The starting design is a helical minibinder of 70 residues, set against a nucleic acid-binding protein from Trichosporonaceae. All structures and binding effects here are predicted by computer, not measured in a laboratory.

Target sequence: MLGLARPTLNTAKATLGQRGYAKATLIGRLGAKPEVRQAGNGKSYVTYNLAVPKPPKRNEEGEVVRDEQGYTVRDTNWFTIFNFRPTAAQYMANLEPGTQLMVEASLETRTTPTEAGNVKDLLLREISHQVVSRKKN

Starting design: GPNLSPENWRIFMDLFERLSRKVGMSEGEIRRIERIVAERYNDKQLRNAIDNLERFGPIGISIFMEFANQ

The two are predicted to dock like this:
């Protein structure tokens, strides 16, 4: 759809009906084995939590915070991801905690009113993943 | 379907309607989906839907909708 065309009512509806785009790439480690859950229609899906390190912490003076061994201290961004493919349990069943994945996910938002204002939730739907590394035993 | 527990149906309708309104589904769409569930789901499927809605709240609507239009 080219933006050069002057929309009429029908053209505006077609333009507004076009699919948008929202995707994220995440690299992180599994916090636990992926969980297989049952959907309402008798099918299953998989959900998992991915730990993505934040940048190193800095103190009030702007200095990088370090532990006793001299390594930088980092907080974690935790992301919950859903895999709705019918075969997801088969290829995800053997993933262990600590496995590093690169995940491509589509993004969907939900807005929920609360007493404190609107809360936005983010649904990350896995498109694909690659195993980057496994946790060494 | 014809073997839905009245209690499970009541729980589902209450939960589904509240969450769906929070995420902005129209009343017409809500009724259409309820008709599909009443016609096509068995009681086990209904309980699974309830469980996902309780576990994930508004995001549970997205999970439910992923499978309800089958």
């Amino acid at each position: 759809m080219l933006g050069l065309a002057r929309p009429t009512l029908n053209t505006a509806k077609a333009t507004l009906g076009q699919r948008g785009y929202a995707k994220a790439t995440l690299i992180g480690r599994l916090g636990a084995k992926p969980e297989v859950r049952q959907a309402g229609n008798g099918k299953s899906y998989v959900t998992y939590n991915l730990a993505v390190p934040k940048p190193p912490k800095r103190n009030e003076e702007g200095e990088v915070v370090r532990d006793e061994q001299g390594y930088t201290v980092r907080d974690t961004n935790w992301f919950t991801i859903f895999n709705f493919r019918p075969t997801a349990a088969q290829y995800m069943a053997n993933l262990e905690p600590g496995t590093q994945l690169m995940v491509e996910a589509s993004l969907e938002t939900r807005t929920t009113p609360t007493e404190a204002g609107n809360v936005k939730d983010l649904l990350l739907r896995e498109i694909s993943h690659q195993v980057v590394s496994r946790k060494k035993n | 379907g014809p073997n839905l527990s009245p209690e499970n149906w009541r729980i589902f309708m209450d939960l589904f309607e509240r969450l769906s309104r929070k995420v902005g589904m129209s009343e017409g769409e809500i009724r259409r989906i309820e008709r599909i569930v009443a016609e096509r789901y068995n009681d086990k499927q209904l309980r699974n839907a309830i469980d996902n809605l309780e576990r994930f709240g508004p995001i549970g609507i997205s999970i439910f909708m992923e499978f309800a239009n089958q």

The binder lies across the target's strands, mainly using helices 3 and 4. Helix 3 follows the target's R37 to N41. Helix 4 covers the target's Y45, F82, F84 and L123 and reaches its R110 and R125, while helix 1 touches the edge of the site. Each candidate is made from, and compared with, the best design so far, called the parent.

## Candidate 1: position 41

Problem: What does Y to N at position 41, in a binder loop, do?

Solution: Predicted binding is unchanged. The tyrosine rests on the target's G40 and N41, which the smaller asparagine only grazes, so the ring seems to contribute little. The parent stays.

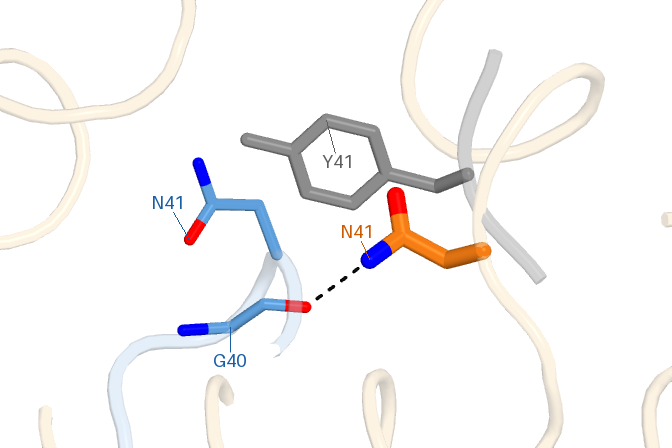
Y to N at position 41 beside the target's G40 and N41, with the old side chain gray, the new one orange and target residues blue. Throughout, dashed lines are the polar contacts of just the one model drawn; the discussion ignores those that don't recur across predictions.

## Candidate 2: position 62

Problem: How does S to R at position 62, in helix 4, fare?

Solution: It makes no real difference to predicted binding. Serine hydrogen-bonds to the target's R110. Arginine instead touches the target's L123 and forms a salt bridge with E108, but sits near the positive R125. Gains and losses may cancel, and serine stays.

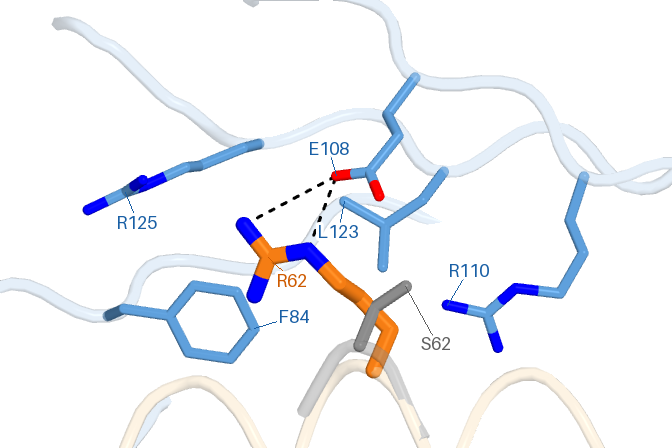
S to R at position 62, with the target's E108, R110, L123 and R125.

## Candidate 3: position 62

Problem: What about the opposite charge, S to D at position 62?

Solution: Predicted binding is stronger. The hydrogen bond to the target's R110 becomes a salt bridge, and aspartate also packs against L123, although the binder's Y41 loses touch with the target's N41. A short acid probably suits this arginine-rich patch. This candidate becomes the parent.

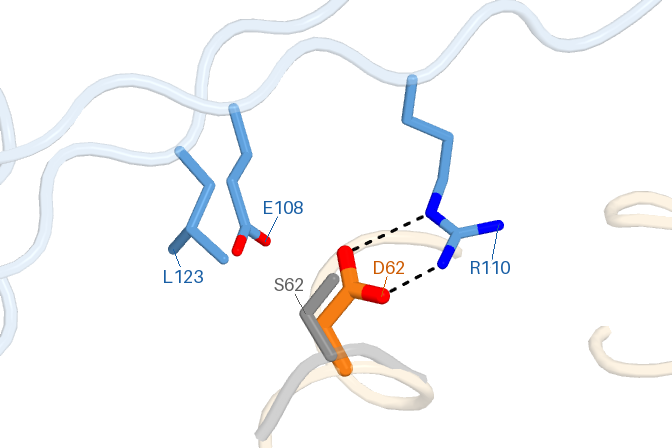
S to D at position 62, with the target's E108, R110 and L123.

## Candidate 4: position 45

Problem: What follows from Q to D at position 45, in helix 3?

Solution: The substitution improves predicted binding. In the parent, glutamine simply leans on the target's N41. Aspartate packs on G40 and hydrogen-bonds to the backbone of N41 and G42. A carboxylate is a good partner for backbone NH groups in a turn, which may outweigh the loss of the binder's backbone hydrogen bond from F67 to the target's N41. D45 is carried forward.

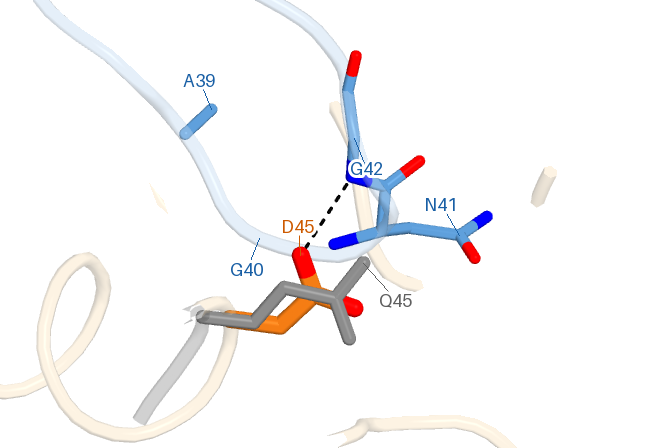
Q to D at position 45, with the target's A39 through G42.

## Candidate 5: positions 66 and 67

Problem: What happens in helix 4 with E to M at position 66 and F to M at position 67?

Solution: Predicted binding is weaker. M66 keeps the target's F84 and adds L123, but cannot form glutamate's salt bridge with R125. M67 lacks phenylalanine's contact with the target's Y45. Its backbone hydrogen-bonds to the target's N41, while the binder's D45 loses its bond there. Either substitution could be responsible, and both are dropped.

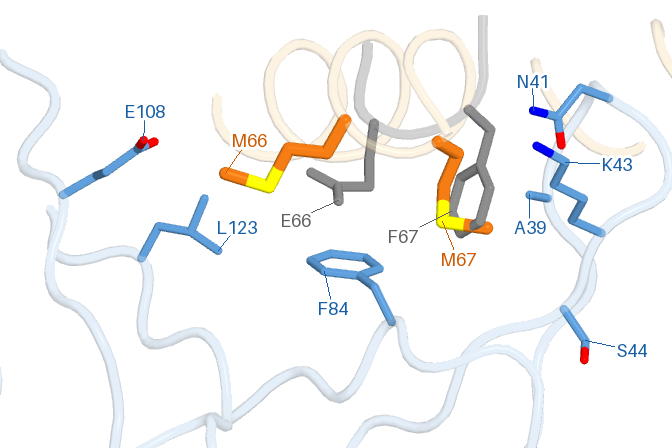
E to M at position 66 and F to M at position 67, with target residues including K43, F84 and L123.

## Candidate 6: position 68

Problem: Does A to V at position 68, in helix 4, matter?

Solution: Predicted binding is improved. Neither residue makes lasting contact with the target, so the interface offers no explanation. Valine might alter packing within the binder, but that is a guess. V68 joins the parent.

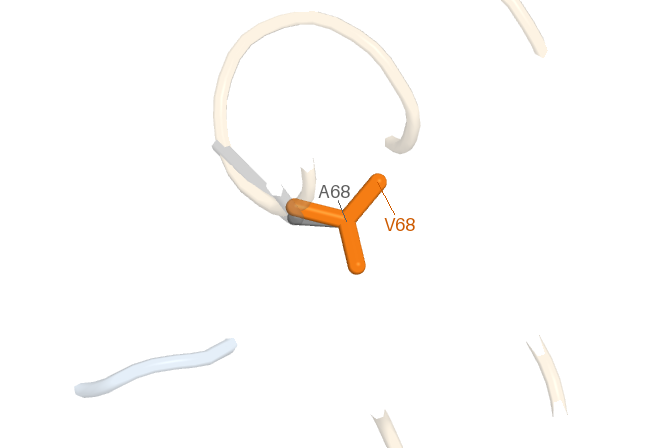
A to V at position 68, with no target residue near enough to draw.

## Candidate 7: position 4

Problem: What comes of L to I at position 4, in a binder loop?

Solution: Predicted binding holds level. These similar hydrophobic residues both stay clear of the target, and leucine is retained.

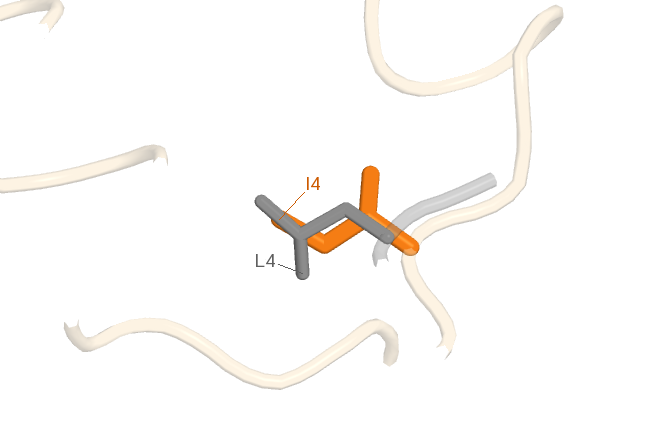
L to I at position 4, with no target residue near enough to draw.

## Candidate 8: positions 63 and 67

Problem: How does helix 4 respond to I to A at position 63 with F to Y at position 67?

Solution: Predicted binding is much weaker, and no reliable bound arrangement emerges. In the parent, I63 sits on the target's Y45, F82 and F84, and F67 on its A39, K43, Y45 and F84. Alanine could leave a cavity, and tyrosine's hydroxyl could be hard to accommodate, but their effects cannot be separated. Neither is kept.

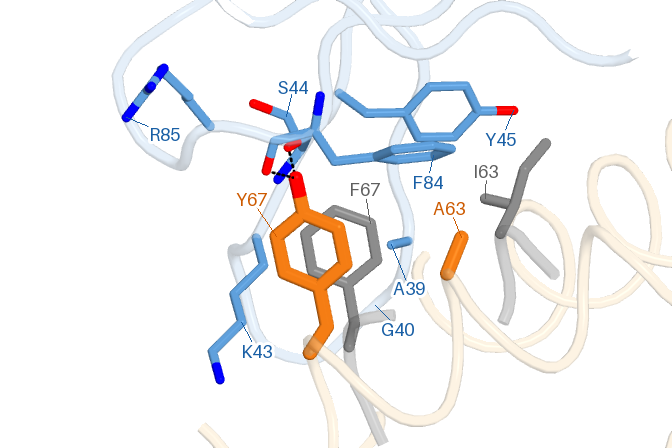
I to A at position 63 and F to Y at position 67, with target residues including K43, Y45 and F84.

## Candidate 9: position 23

Problem: What is the effect of V to I at position 23, in helix 1?

Solution: Predicted binding is essentially unchanged. Both side chains lie against the target's R110, and the extra carbon finds no new partner. Valine remains.

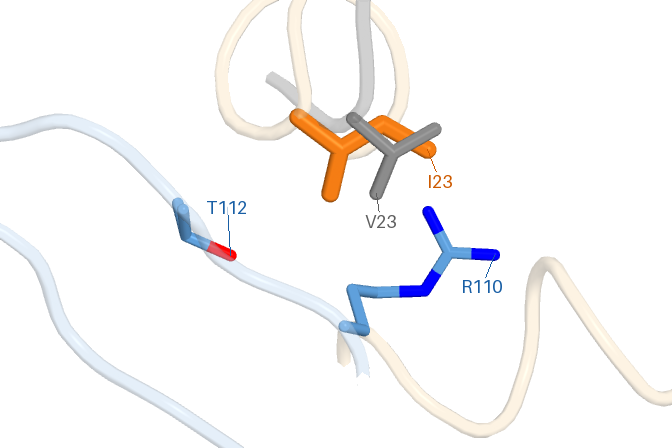
V to I at position 23, with the target's R110 and T112.

## Candidate 10: position 40

Problem: Does R to H at position 40, in helix 2, shift anything?

Solution: Predicted binding stays about the same. Either residue only brushes the target's N41, suggesting a peripheral position. The binder's R55 also stops packing on the target's R37, at no evident cost. The parent stands.

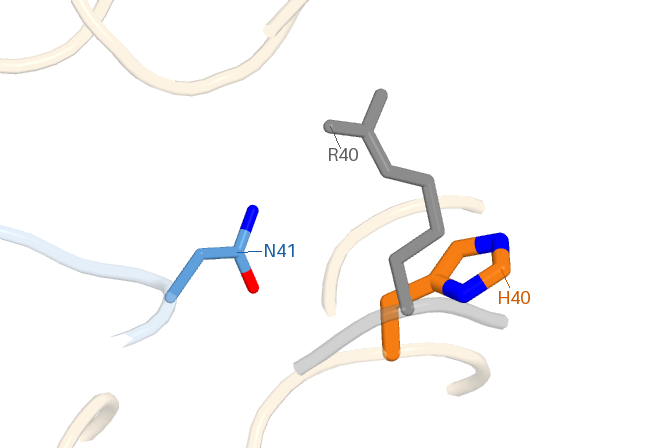
R to H at position 40, with the target's N41.

## Candidate 11: position 51

Problem: What does D to N at position 51, in helix 3, do?

Solution: It leaves predicted binding unchanged. A salt bridge with the target's R37 becomes a hydrogen bond, so a neutral polar partner seems sufficient here. Aspartate stays.

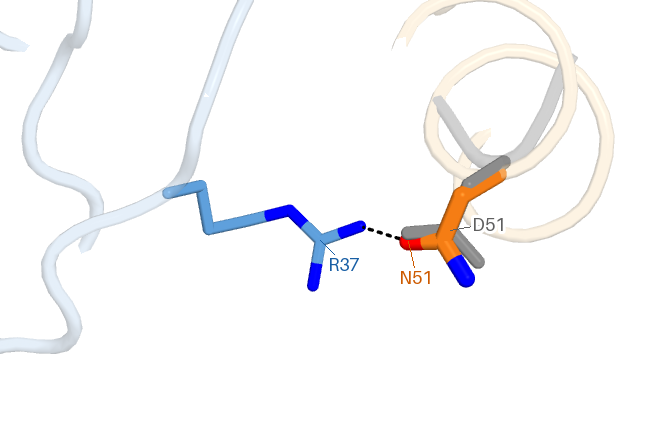
D to N at position 51, with the target's R37.

## Candidate 12: position 48

Problem: How does N to F at position 48, in helix 3, fare?

Solution: Predicted binding is sharply reduced. Asparagine packs on the target's Q38, and phenylalanine covers both Q38 and G40. The contacts do not account for the drop, a reminder that touching more of the target guarantees nothing. The candidate is set aside.

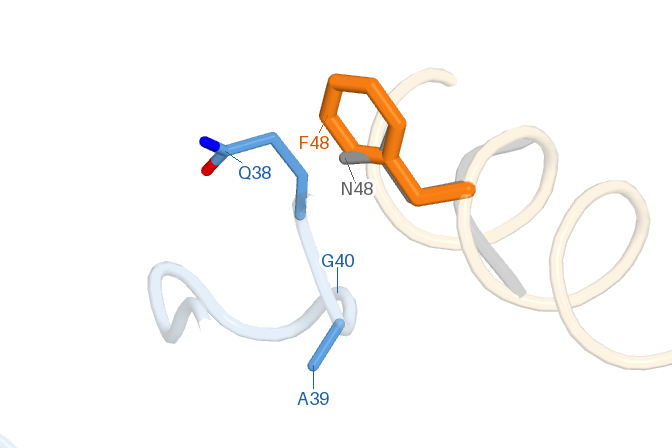
N to F at position 48, with the target's Q38, A39 and G40.

## Candidate 13: positions 45 and 52

Problem: What happens in helix 3 with D to Q at position 45 and N to I at position 52?

Solution: Predicted binding is far weaker, and the model cannot place the binder with confidence. The first substitution undoes the aspartate that bonds to the target's N41 backbone. The second removes an asparagine that hydrogen-bonds to the target's R37, Y45 and Q38 backbone, which isoleucine's side chain cannot do. Earlier designs tolerate Q45, so suspicion falls on I52, though it is not tested alone. Both are discarded.

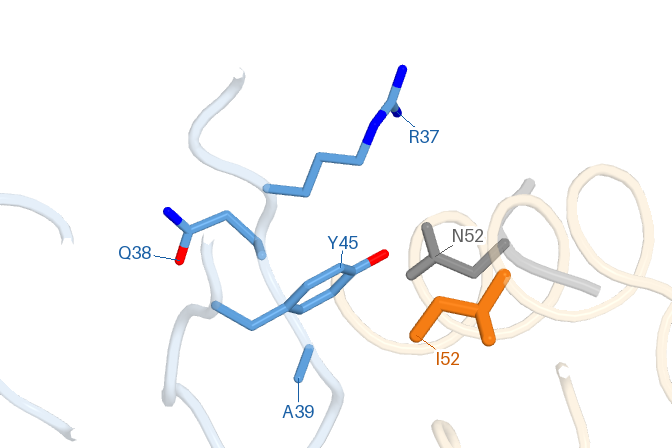
N to I at position 52, with the target's R37, Q38, A39 and Y45.

## Candidate 14: positions 48 and 52

Problem: What if N to F at position 48 comes with N to D at position 52?

Solution: Together they make predicted binding stronger. F48 again extends from the target's Q38 to G40. D52 keeps the packing and hydrogen bond with the target's Y45, gives up the Q38 backbone, and turns the hydrogen bond with R37 into a salt bridge. Elsewhere, the binder's R55 stops packing on the target's R37, and its D62 is no longer near the like-charged E108.

Since F48 alone fares so poorly, aspartate evidently makes the difference in this pairing, perhaps by anchoring the helix. Whether F48 helps once D52 is present is unknown. Both enter the parent.

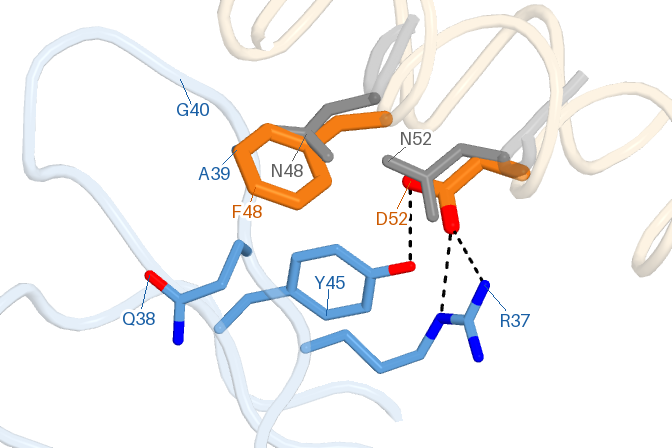
N to F at position 48 and N to D at position 52, with the target's R37 through G40 and Y45.

## Candidate 15: positions 48 and 56

Problem: What follows in helix 3 from F to L at position 48 and F to A at position 56?

Solution: Predicted binding is greatly reduced, with no trustworthy model of the complex. In the parent, F48 covers the target's Q38 and G40, and F56 its R37 and F82. Losing both rings plausibly removes too much packing, though the share of each is unclear. Both phenylalanines stay.

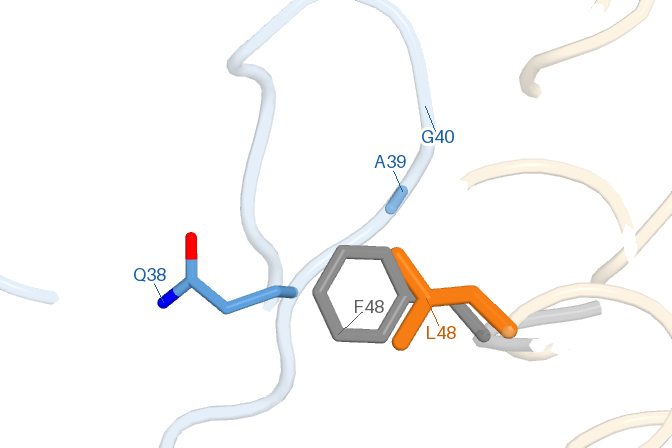
F to L at position 48, with the target's Q38, A39 and G40.

## Candidate 16: position 52

Problem: What does D to E at position 52 do?

Solution: Predicted binding is much weaker. Glutamate keeps the same kinds of contact with the target's R37 and Y45, but its neighbors change. The binder's F48 leaves the target's G40 for A39 and Y45, and its R55 packs on R37 again. The longer side chain may push helix 3 out of place, so length seems to matter as well as charge. Aspartate is retained.

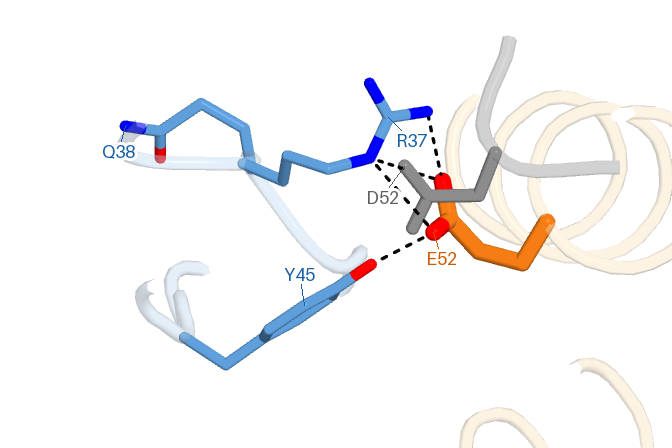
D to E at position 52, with the target's R37, Q38 and Y45.

## Candidate 17: position 22

Problem: How does K to R at position 22, in helix 1, compare?

Solution: Predicted binding hardly moves. Both long, positive side chains rest on the target's T112 and appear interchangeable. Lysine stays.

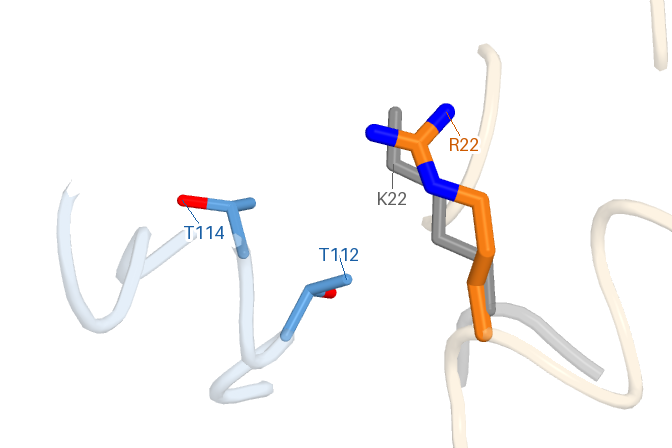
K to R at position 22, with the target's T112 and T114.

## Candidate 18: position 66

Problem: What does reversing a charge, E to R at position 66, bring?

Solution: Predicted binding is unchanged. Arginine still packs on the target's F84 and trades the salt bridge with R125 for one with E108, while lying near R125's like charge. The binder's D62 also gains packing on the target's R110. With partners of both signs nearby, either charge seems workable. Glutamate remains.

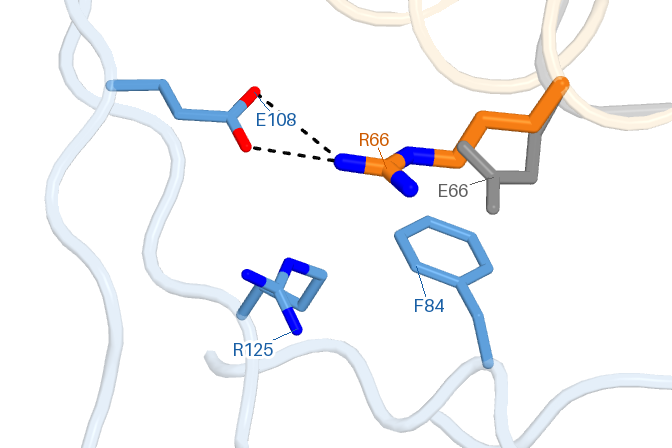
E to R at position 66, with the target's F84, E108 and R125.

## Candidate 19: position 56

Problem: What is the effect of F to L at position 56?

Solution: The substitution reduces predicted binding. Leucine keeps the target's F82 but loses R37. The binder's R55 gives up its salt bridge with the target's E35 and engages R37 and Y45 instead, while the binder's I59 loses the target's F82. A flat ring probably spans the arginine and phenylalanine better and keeps its neighbors in place. F56 is kept.

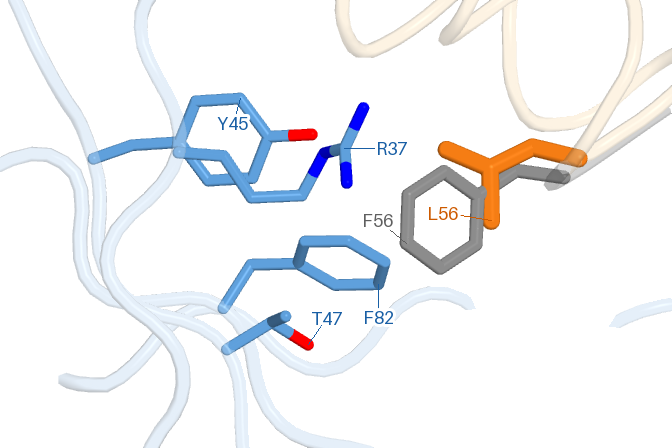
F to L at position 56, with the target's R37, Y45, T47 and F82.

## What this target wants

The best design is candidate 14, with far stronger predicted binding than the start and a confidently modelled interface. It carries Q to D at position 45, N to F at position 48, N to D at position 52, S to D at position 62 and A to V at position 68.

Final design: GPNLSPENWRIFMDLFERLSRKVGMSEGEIRRIERIVAERYNDKDLRFAIDDLERFGPIGIDIFMEFVNQ

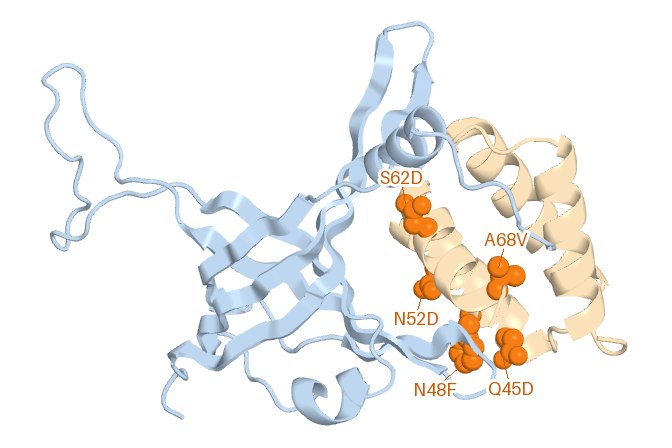
The final complex, with the target pale blue, the binder pale orange and side chains that differ from the start as orange spheres.

The predictions favor short acids around a hydrophobic center. The binder's D45 meets the target's backbone at N41, D52 pairs with the target's R37 and Y45, and D62 with its R110. In the center, the binder's F56, I59, I63 and F67 cover the target's Y45, F82, F84 and L123. Position 56 prefers phenylalanine to leucine, while the evidence for I63 and F67 comes only from paired substitutions. Valine is favored over alanine at position 68 for reasons that remain unclear.

Binder positions 4, 22, 23, 40, 41 and 51 tolerate the substitutions tried, and position 66 accepts either charge. The predictions argue against lengthening the acid at position 52, placing F48 beside N52 instead of D52, and shrinking the hydrophobic side chains at the center of the interface.